Mutating a nanobody against cold shock-like protein CspA

Target, CspA from Pseudomonadota: MPTGTVKWFNDAKGFGFIQPDGGGPDAFAHFSAIEGEGFKSLKEGARVSFELNNGAKGLMATHILAERSAALPAQAAQDSPGPVT

Starting nanobody: QVQLVESGGGSVQAGGSLRLSCAASGNTSSIKAMGWFRQAPGKEREGVAALRTSDGATYYADSVKGRFTVSLDNAKNTVYLQMNSLKPEDTALYYCAASLAKPNGGYLFEEVYDYWGQGTQVTVSA

A model of the two together, with the target as the first chain:
Amino acid sequence: MPTGTVKWFNDAKGFGFIQPDGGGPDAFAHFSAIEGEGFKSLKEGARVSFELNNGAKGLMATHILAERSAALPAQAAQDSPGPVT
Amino acid sequence: QVQLVESGGGSVQAGGSLRLSCAASGNTSSIKAMGWFRQAPGKEREGVAALRTSDGATYYADSVKGRFTVSLDNAKNTVYLQMNSLKPEDTALYYCAASLAKPNGGYLFEEVYDYWGQGTQVTVSA
Repeated sequence: MPTGTVKWFNDAKGFGFIQPDGGGPDAFAHFSAIEGEGFKSLKEGARVSFELNNGAKGLMATHILAERSAALPAQAAQDSPGPVT
Repeated sequence: QVQLVESGGGSVQAGGSLRLSCAASGNTSSIKAMGWFRQAPGKEREGVAALRTSDGATYYADSVKGRFTVSLDNAKNTVYLQMNSLKPEDTALYYCAASLAKPNGGYLFEEVYDYWGQGTQVTVSA
């Protein structure tokens, strides 16, 4: 699954570009292609996964899923008060 | 703010040529790309050709490659679209557009463009 870093995203216009990890052209990212509930936006520098579509207009990112690290630190999924092993 | 004025549209028979012009005025030093789009009746507007101002790189839709040439006259702040070997399928309202964004690619996405002209009609008869 392709991954990359949000290069920039304009909240007012609802689009931006993602820089894919392997290099190459920036991928166009429209807010409607962002998966998940709630606010449809991307933060500059955010890590994302997506599908790449090379169409007539150029490279487009679809099914964009932002990394959820901002919600909790890595320990949150393992935040159990039990003994550590 | 940028203003764009297209000219050069008209009617021509298939196989003919037309040259469209788009004069930019206002804050033209902020323009990073200029492009041509077209919309035929009953169809979505599509990108035709674009030029990045920093290095003169050009981009074309597959349907016009080899027939259309986009160019820029920096001294006049004017972008041109030379249309050769015109086909009836090229009939459309042609728009000039300008972008302040500088992505690495994606110049045929209309969302990238901030300023638009009012369009000039091109009609190609069989």

The site on CspA centered on the aromatic residues W8, F15, F17 and F28, which lay on its strands along with K7, L59 and M60. The surrounding loops contributed P25, A56 and G58, as well as the charged K13, D26, E44 and K57. Numbering runs sequentially along each chain and follows no antibody scheme.

The starting nanobody met this surface with CDR3, its third antigen-binding loop. Its A101 rested on the target's W8, P103 and V112 on F17, L108 on K57, and E111 on F15 and F28. Nanobody F109 lay between the target's F28 and the stretch around G58, while N104 hydrogen-bonded to target D26 and D114 formed a salt bridge with target K13.

Each trial added a mutation to the running best and was compared with it. All structures here were modeled, so every effect on binding is a prediction and not a measurement.

Trial 1. L108Y, in CDR3, left predicted binding essentially unchanged. Leucine had leaned on the target's K57, and tyrosine kept that contact while adding a hydrogen bond between the two backbones. Either side chain can lie along the hydrocarbon stem of a lysine, which may explain the tie. The starting design remained the running best.

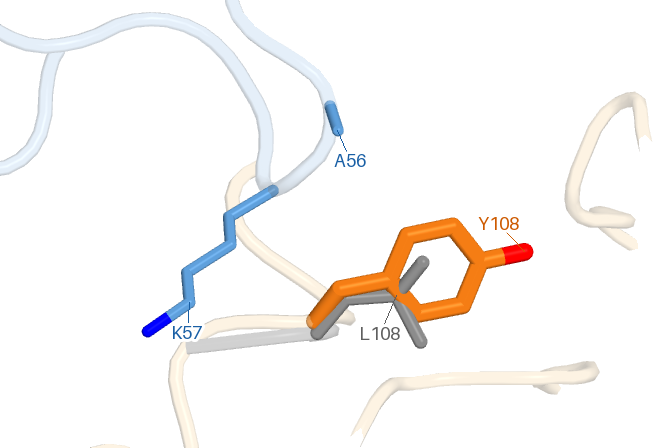
L108Y beside target A56 and K57, with the old side chain in gray, the new one in orange and target residues in blue. The close-ups each come from a single predicted structure, whose polar contacts are dashed; the text counts only contacts that most of the models share.

Trial 2. G106F, also in CDR3, was predicted to impair binding. The glycine had only grazed the target's F17 and K57, and with phenylalanine the nanobody could not be placed reliably. A ring next to F17 might seem attractive, but the loop may have needed glycine's small size or backbone freedom. G106 stayed.

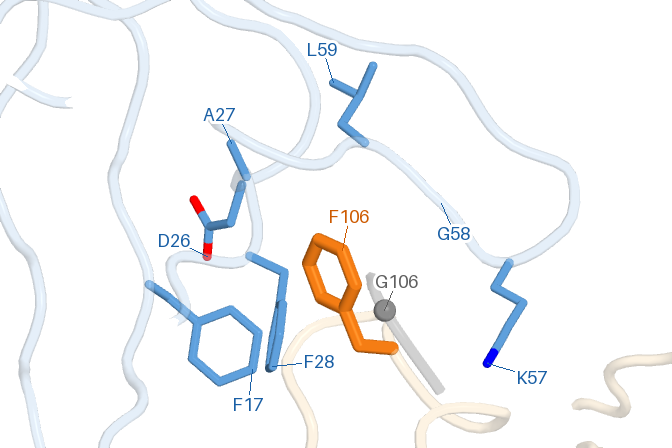
G106F with target F17, D26, F28 and K57 among the surrounding residues.

Trial 3. With F109L in CDR3, predicted binding was reduced. Phenylalanine had nestled against the target's F28, K57, G58 and M60, whereas the leucine variant gave no trustworthy complex. Leucine is still hydrophobic, so the size and flat face of the ring probably mattered. The mutation was dropped.

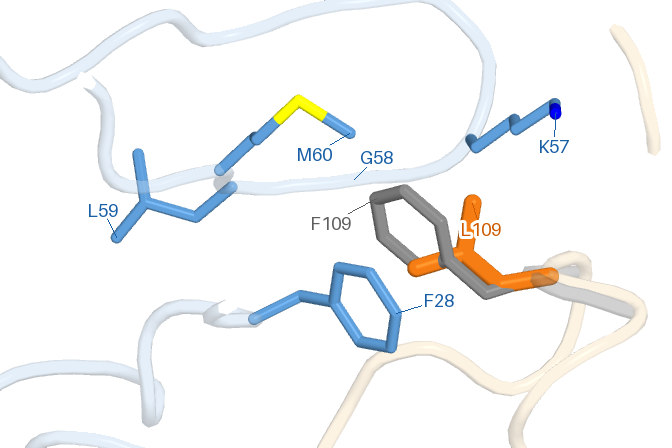
F109L, laid onto the earlier design's pose, with target F28 and K57 through M60.

Trial 4. The CDR3 mutation E111F was computed to be unfavorable. Glutamate had lain against the target's F15 and F28, seemingly good company for another ring, yet the variant's placement was uncertain. Perhaps a slender, flexible side chain fitted there better than a bulky, rigid one. E111 was retained.

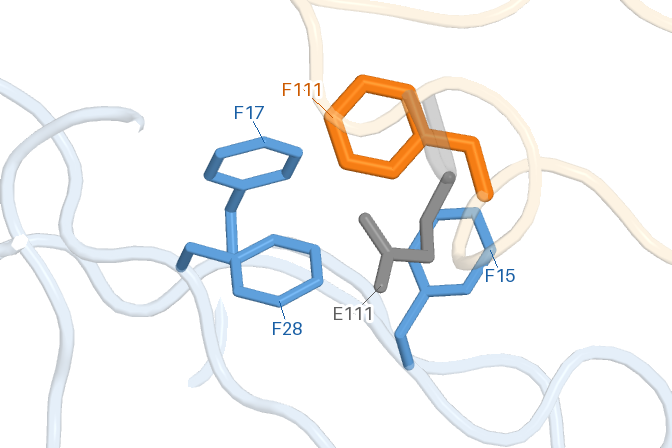
E111F next to target F15, F17 and F28.

Trial 5. N104Y, in CDR3, was predicted to impair binding. The asparagine had used its backbone to hydrogen-bond with the target's D26. Tyrosine offers the same backbone groups, but no dependable binding geometry emerged, so its bulk may have kept the loop from settling. The running best did not change.

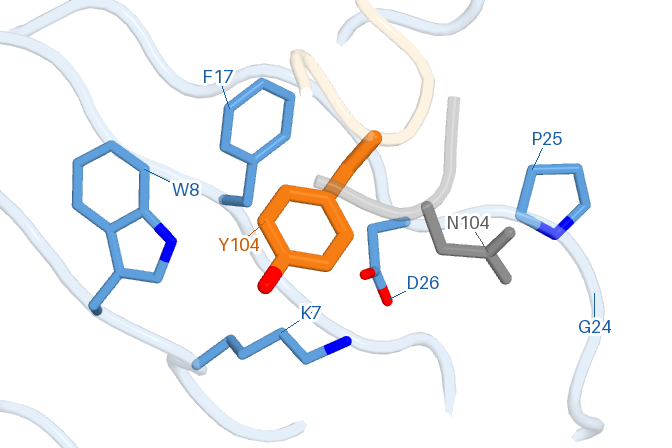
N104Y with target K7, W8, F17 and G24 through D26.

Trial 6. Predicted binding was improved by P103D in CDR3. Proline had rested on the target's F17, while aspartate formed a salt bridge with target K7 and hydrogen-bonded through its backbone to K7 and W8. Its neighbors adjusted too: nanobody K102 came against W8, and N104 traded its bonds with target D26 for contact with W8 and F17. Both the new charge and the release of proline's backbone constraint could have helped. P103D was carried forward.

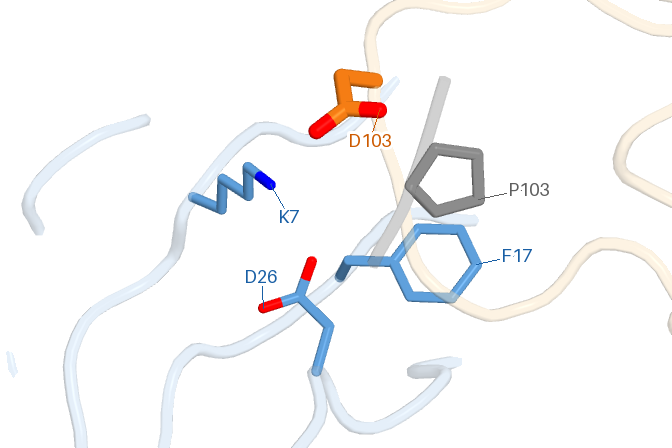
P103D among target K7, F17 and D26.

Trial 7. D114I, near the end of CDR3, was computed to be unfavorable. The salt bridge with the target's K13 vanished, and isoleucine found no lasting partner. The nanobody also shifted. Its D103 lost the K7 salt bridge and W8 hydrogen bond and moved onto target F17, its K102 left W8, and its N104 met target P25 and D26. The charge pair may therefore have helped position the whole loop. D114 was kept.

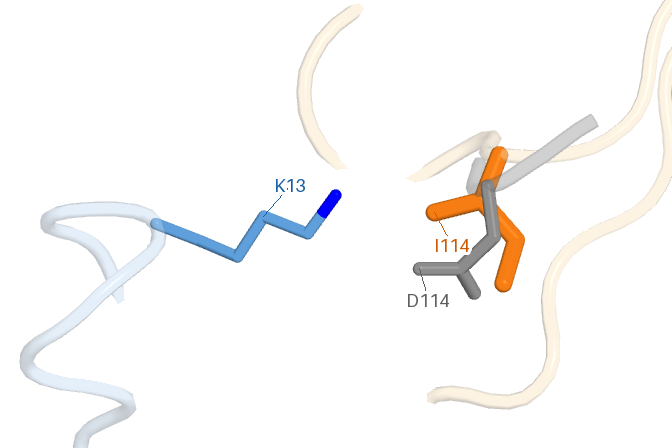
D114I and target K13.

Trial 8. G105S, in CDR3, was predicted to improve binding. Glycine had made only glancing contact with the target's F17 and D26, whereas serine hydrogen-bonded to the D26 backbone. A small hydroxyl-bearing side chain apparently reached this exposed loop without crowding it. G105S joined P103D in the running best.

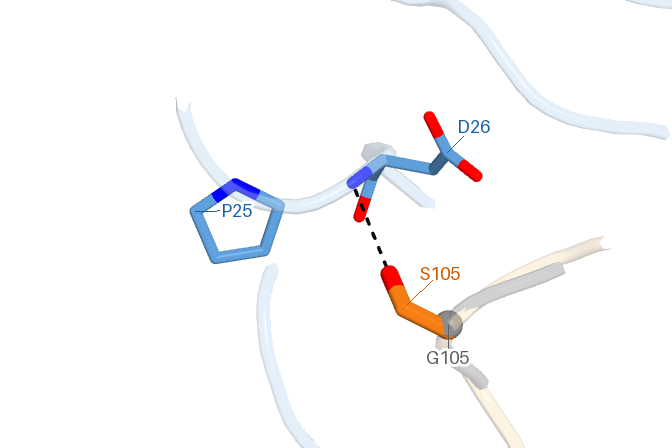
G105S alongside target P25 and D26.

Trial 9. With D103N in CDR3, predicted binding was greatly reduced. Aspartate had held the salt bridge with target K7 and a backbone hydrogen bond to W8, despite sitting near the like-charged target D26. Asparagine lay on F17 instead. Nanobody K102 and N104 gained hydrogen bonds to W8 and D26, respectively, but lost their packing on W8 and F17. Since asparagine resembles aspartate in shape, the charge was probably worth more than any repulsion it caused. D103 stayed.

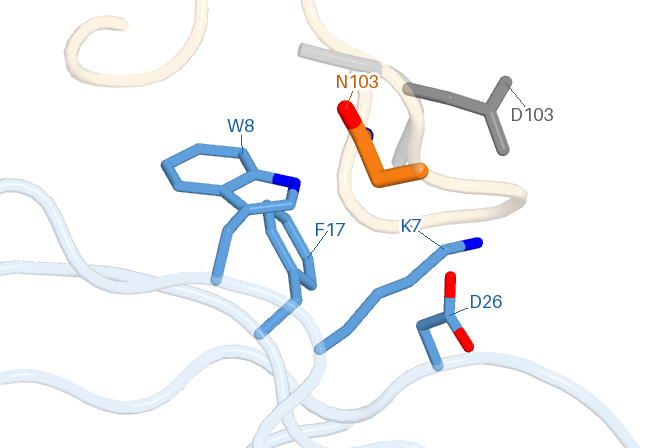
D103N with target K7, W8, F17 and D26.

Trial 10. D103S, at the same position, was computed to be unfavorable. Serine likewise gave up the links to the target's K7 and W8 and sat on F17. Nanobody K102 again swapped its packing on W8 for a backbone hydrogen bond, and N104 moved from F17 to target D26. A small polar group seemed no substitute for the carboxylate, and the mutation was discarded.

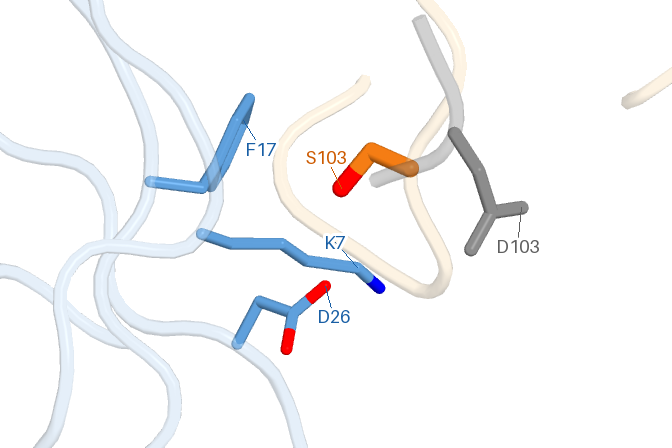
D103S near target K7, F17 and D26.

Trial 11. D103V was predicted to impair binding. Valine settled on the target's F17 in place of aspartate's bonds to K7 and W8. Nanobody K102 came off W8, and N104 left F17 and bonded to the backbone of target D26. All the neutral residues tried at 103, including the original proline, ended up on F17, suggesting that aspartate steered the loop into a different arrangement. It remained in the running best.

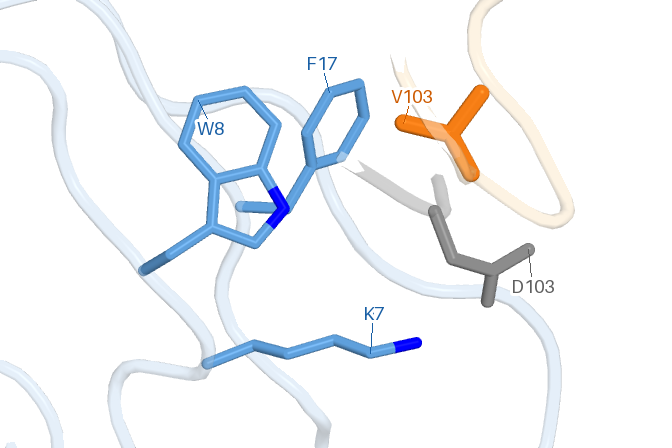
D103V beside target K7, W8 and F17.

Trial 12. N104E, in CDR3, was computed to be strongly unfavorable. Asparagine by now lay against the target's W8 and F17, and the glutamate variant could not be positioned with confidence. A longer, charged side chain may have fitted poorly against those rings, especially close to the acidic nanobody D103 and target D26. N104 was retained.

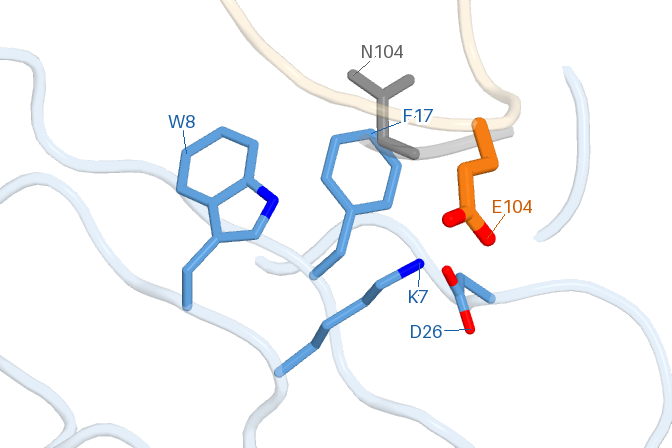
N104E among target K7, W8, F17 and D26.

Trial 13. Predicted binding was sharply reduced by E111H in CDR3. Histidine touched the target's F15 and F28 just as glutamate had, so the contacts did not explain the loss. Together with E111F, the result hinted that glutamate's charge or flexibility mattered. The running best kept E111.

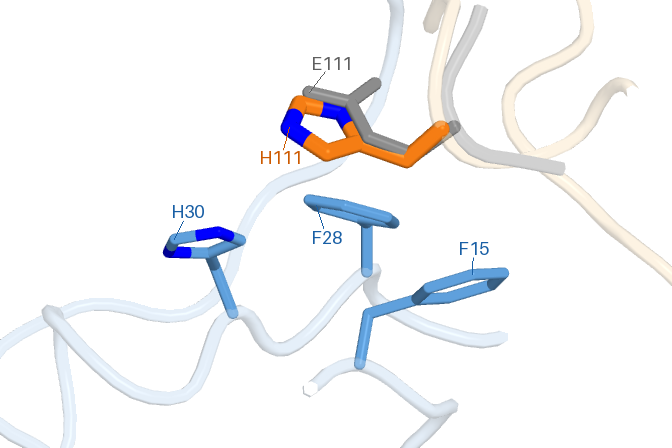
E111H with target F15, F28 and H30.

Trial 14. K102L, in CDR3, was predicted to impair binding severely. Lysine had lain against the target's W8, but leucine made no persistent contact. Nanobody D103 also lost its backbone bond to W8, and N104 its contact with target F17. Lysine's long chain and positive tip both suit a tryptophan ring, and that pairing may have steadied the neighboring residues. K102 stayed.

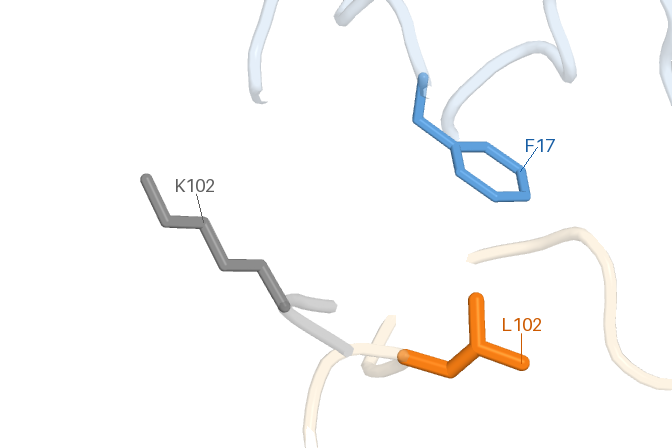
K102L and target F17, with the old nanobody laid onto the new pose.

Trial 15. T53L, in the CDR2 loop, was computed to be favorable. Neither threonine nor leucine kept up any contact with the target. Over in CDR3, S105 gained packing against target D26, and D103 exchanged its salt bridge with target K7 for a backbone hydrogen bond to the same residue. An indirect effect on the loop was possible, though the contacts gave no clear reason for the gain. T53L was carried forward.

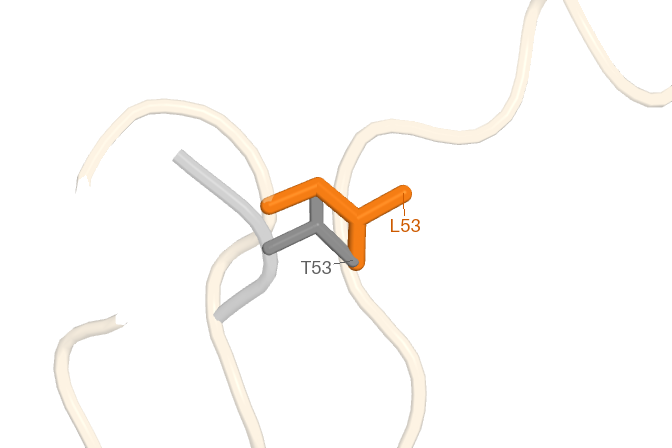
T53L, with no target residue close enough to be drawn.

Trial 16. With F109S in CDR3, predicted binding was greatly reduced. The ring that had rested against the target's F28, K57, G58 and M60 was gone, and no reliable complex emerged. As with leucine earlier, a smaller, nonaromatic side chain probably could not cover that surface. The mutation was not kept.

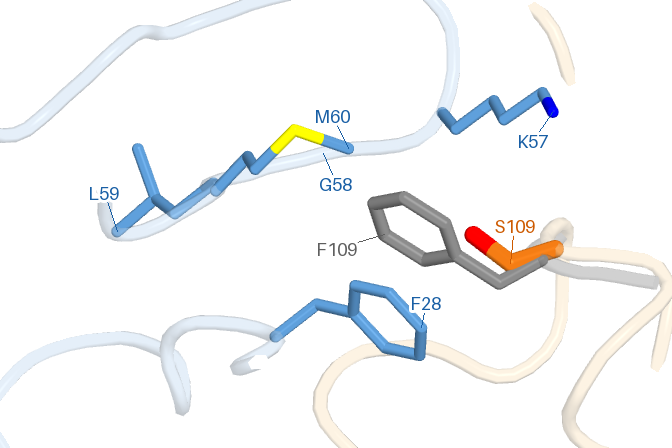
F109S, laid onto the earlier design's pose, with target F28 and K57 through M60.

The best design overall was T53L/P103D/G105S. Its predicted binding was greatly improved over the start, and its interface was modeled with confidence.

Final nanobody: QVQLVESGGGSVQAGGSLRLSCAASGNTSSIKAMGWFRQAPGKEREGVAALRLSDGATYYADSVKGRFTVSLDNAKNTVYLQMNSLKPEDTALYYCAASLAKDNSGYLFEEVYDYWGQGTQVTVSA

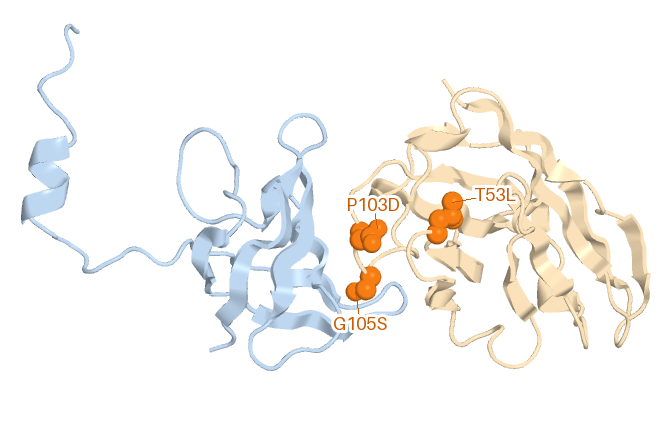
The final complex, with CspA in pale blue, the nanobody in pale orange and the side chains of T53L/P103D/G105S as orange spheres.

Against CspA, the predictions favored a CDR3 that covered the aromatic patch and made polar contacts around its rim. They preferred phenylalanine at nanobody position 109, against the target's F28, K57, G58 and M60, and glutamate at 111, beside F28. Aspartate at 114 paired with target K13. Position 108 accepted either leucine or tyrosine along target K57. Nanobody A101 and V112 covered W8 and F17, though neither was varied.

From positions 102 to 105, the predictions favored charged and polar side chains. In the final model, the nanobody's K102 lay on target W8 and formed a salt bridge with E44, its D103 bonded through the backbone to target K7 and W8, its N104 rested on W8 and F17, and its S105 hydrogen-bonded with target D26. Aspartate outperformed every neutral residue tried at 103, although its salt bridge did not persist in the final design. Away from the interface, leucine was preferred to threonine at 53.

The predictions argued against shrinking nanobody F109, removing the charges at 102, 103, 111 or 114, placing glutamate at 104, or introducing rings at 104, 106 or 111. Aromatic as this site was, none of the added rings improved predicted binding.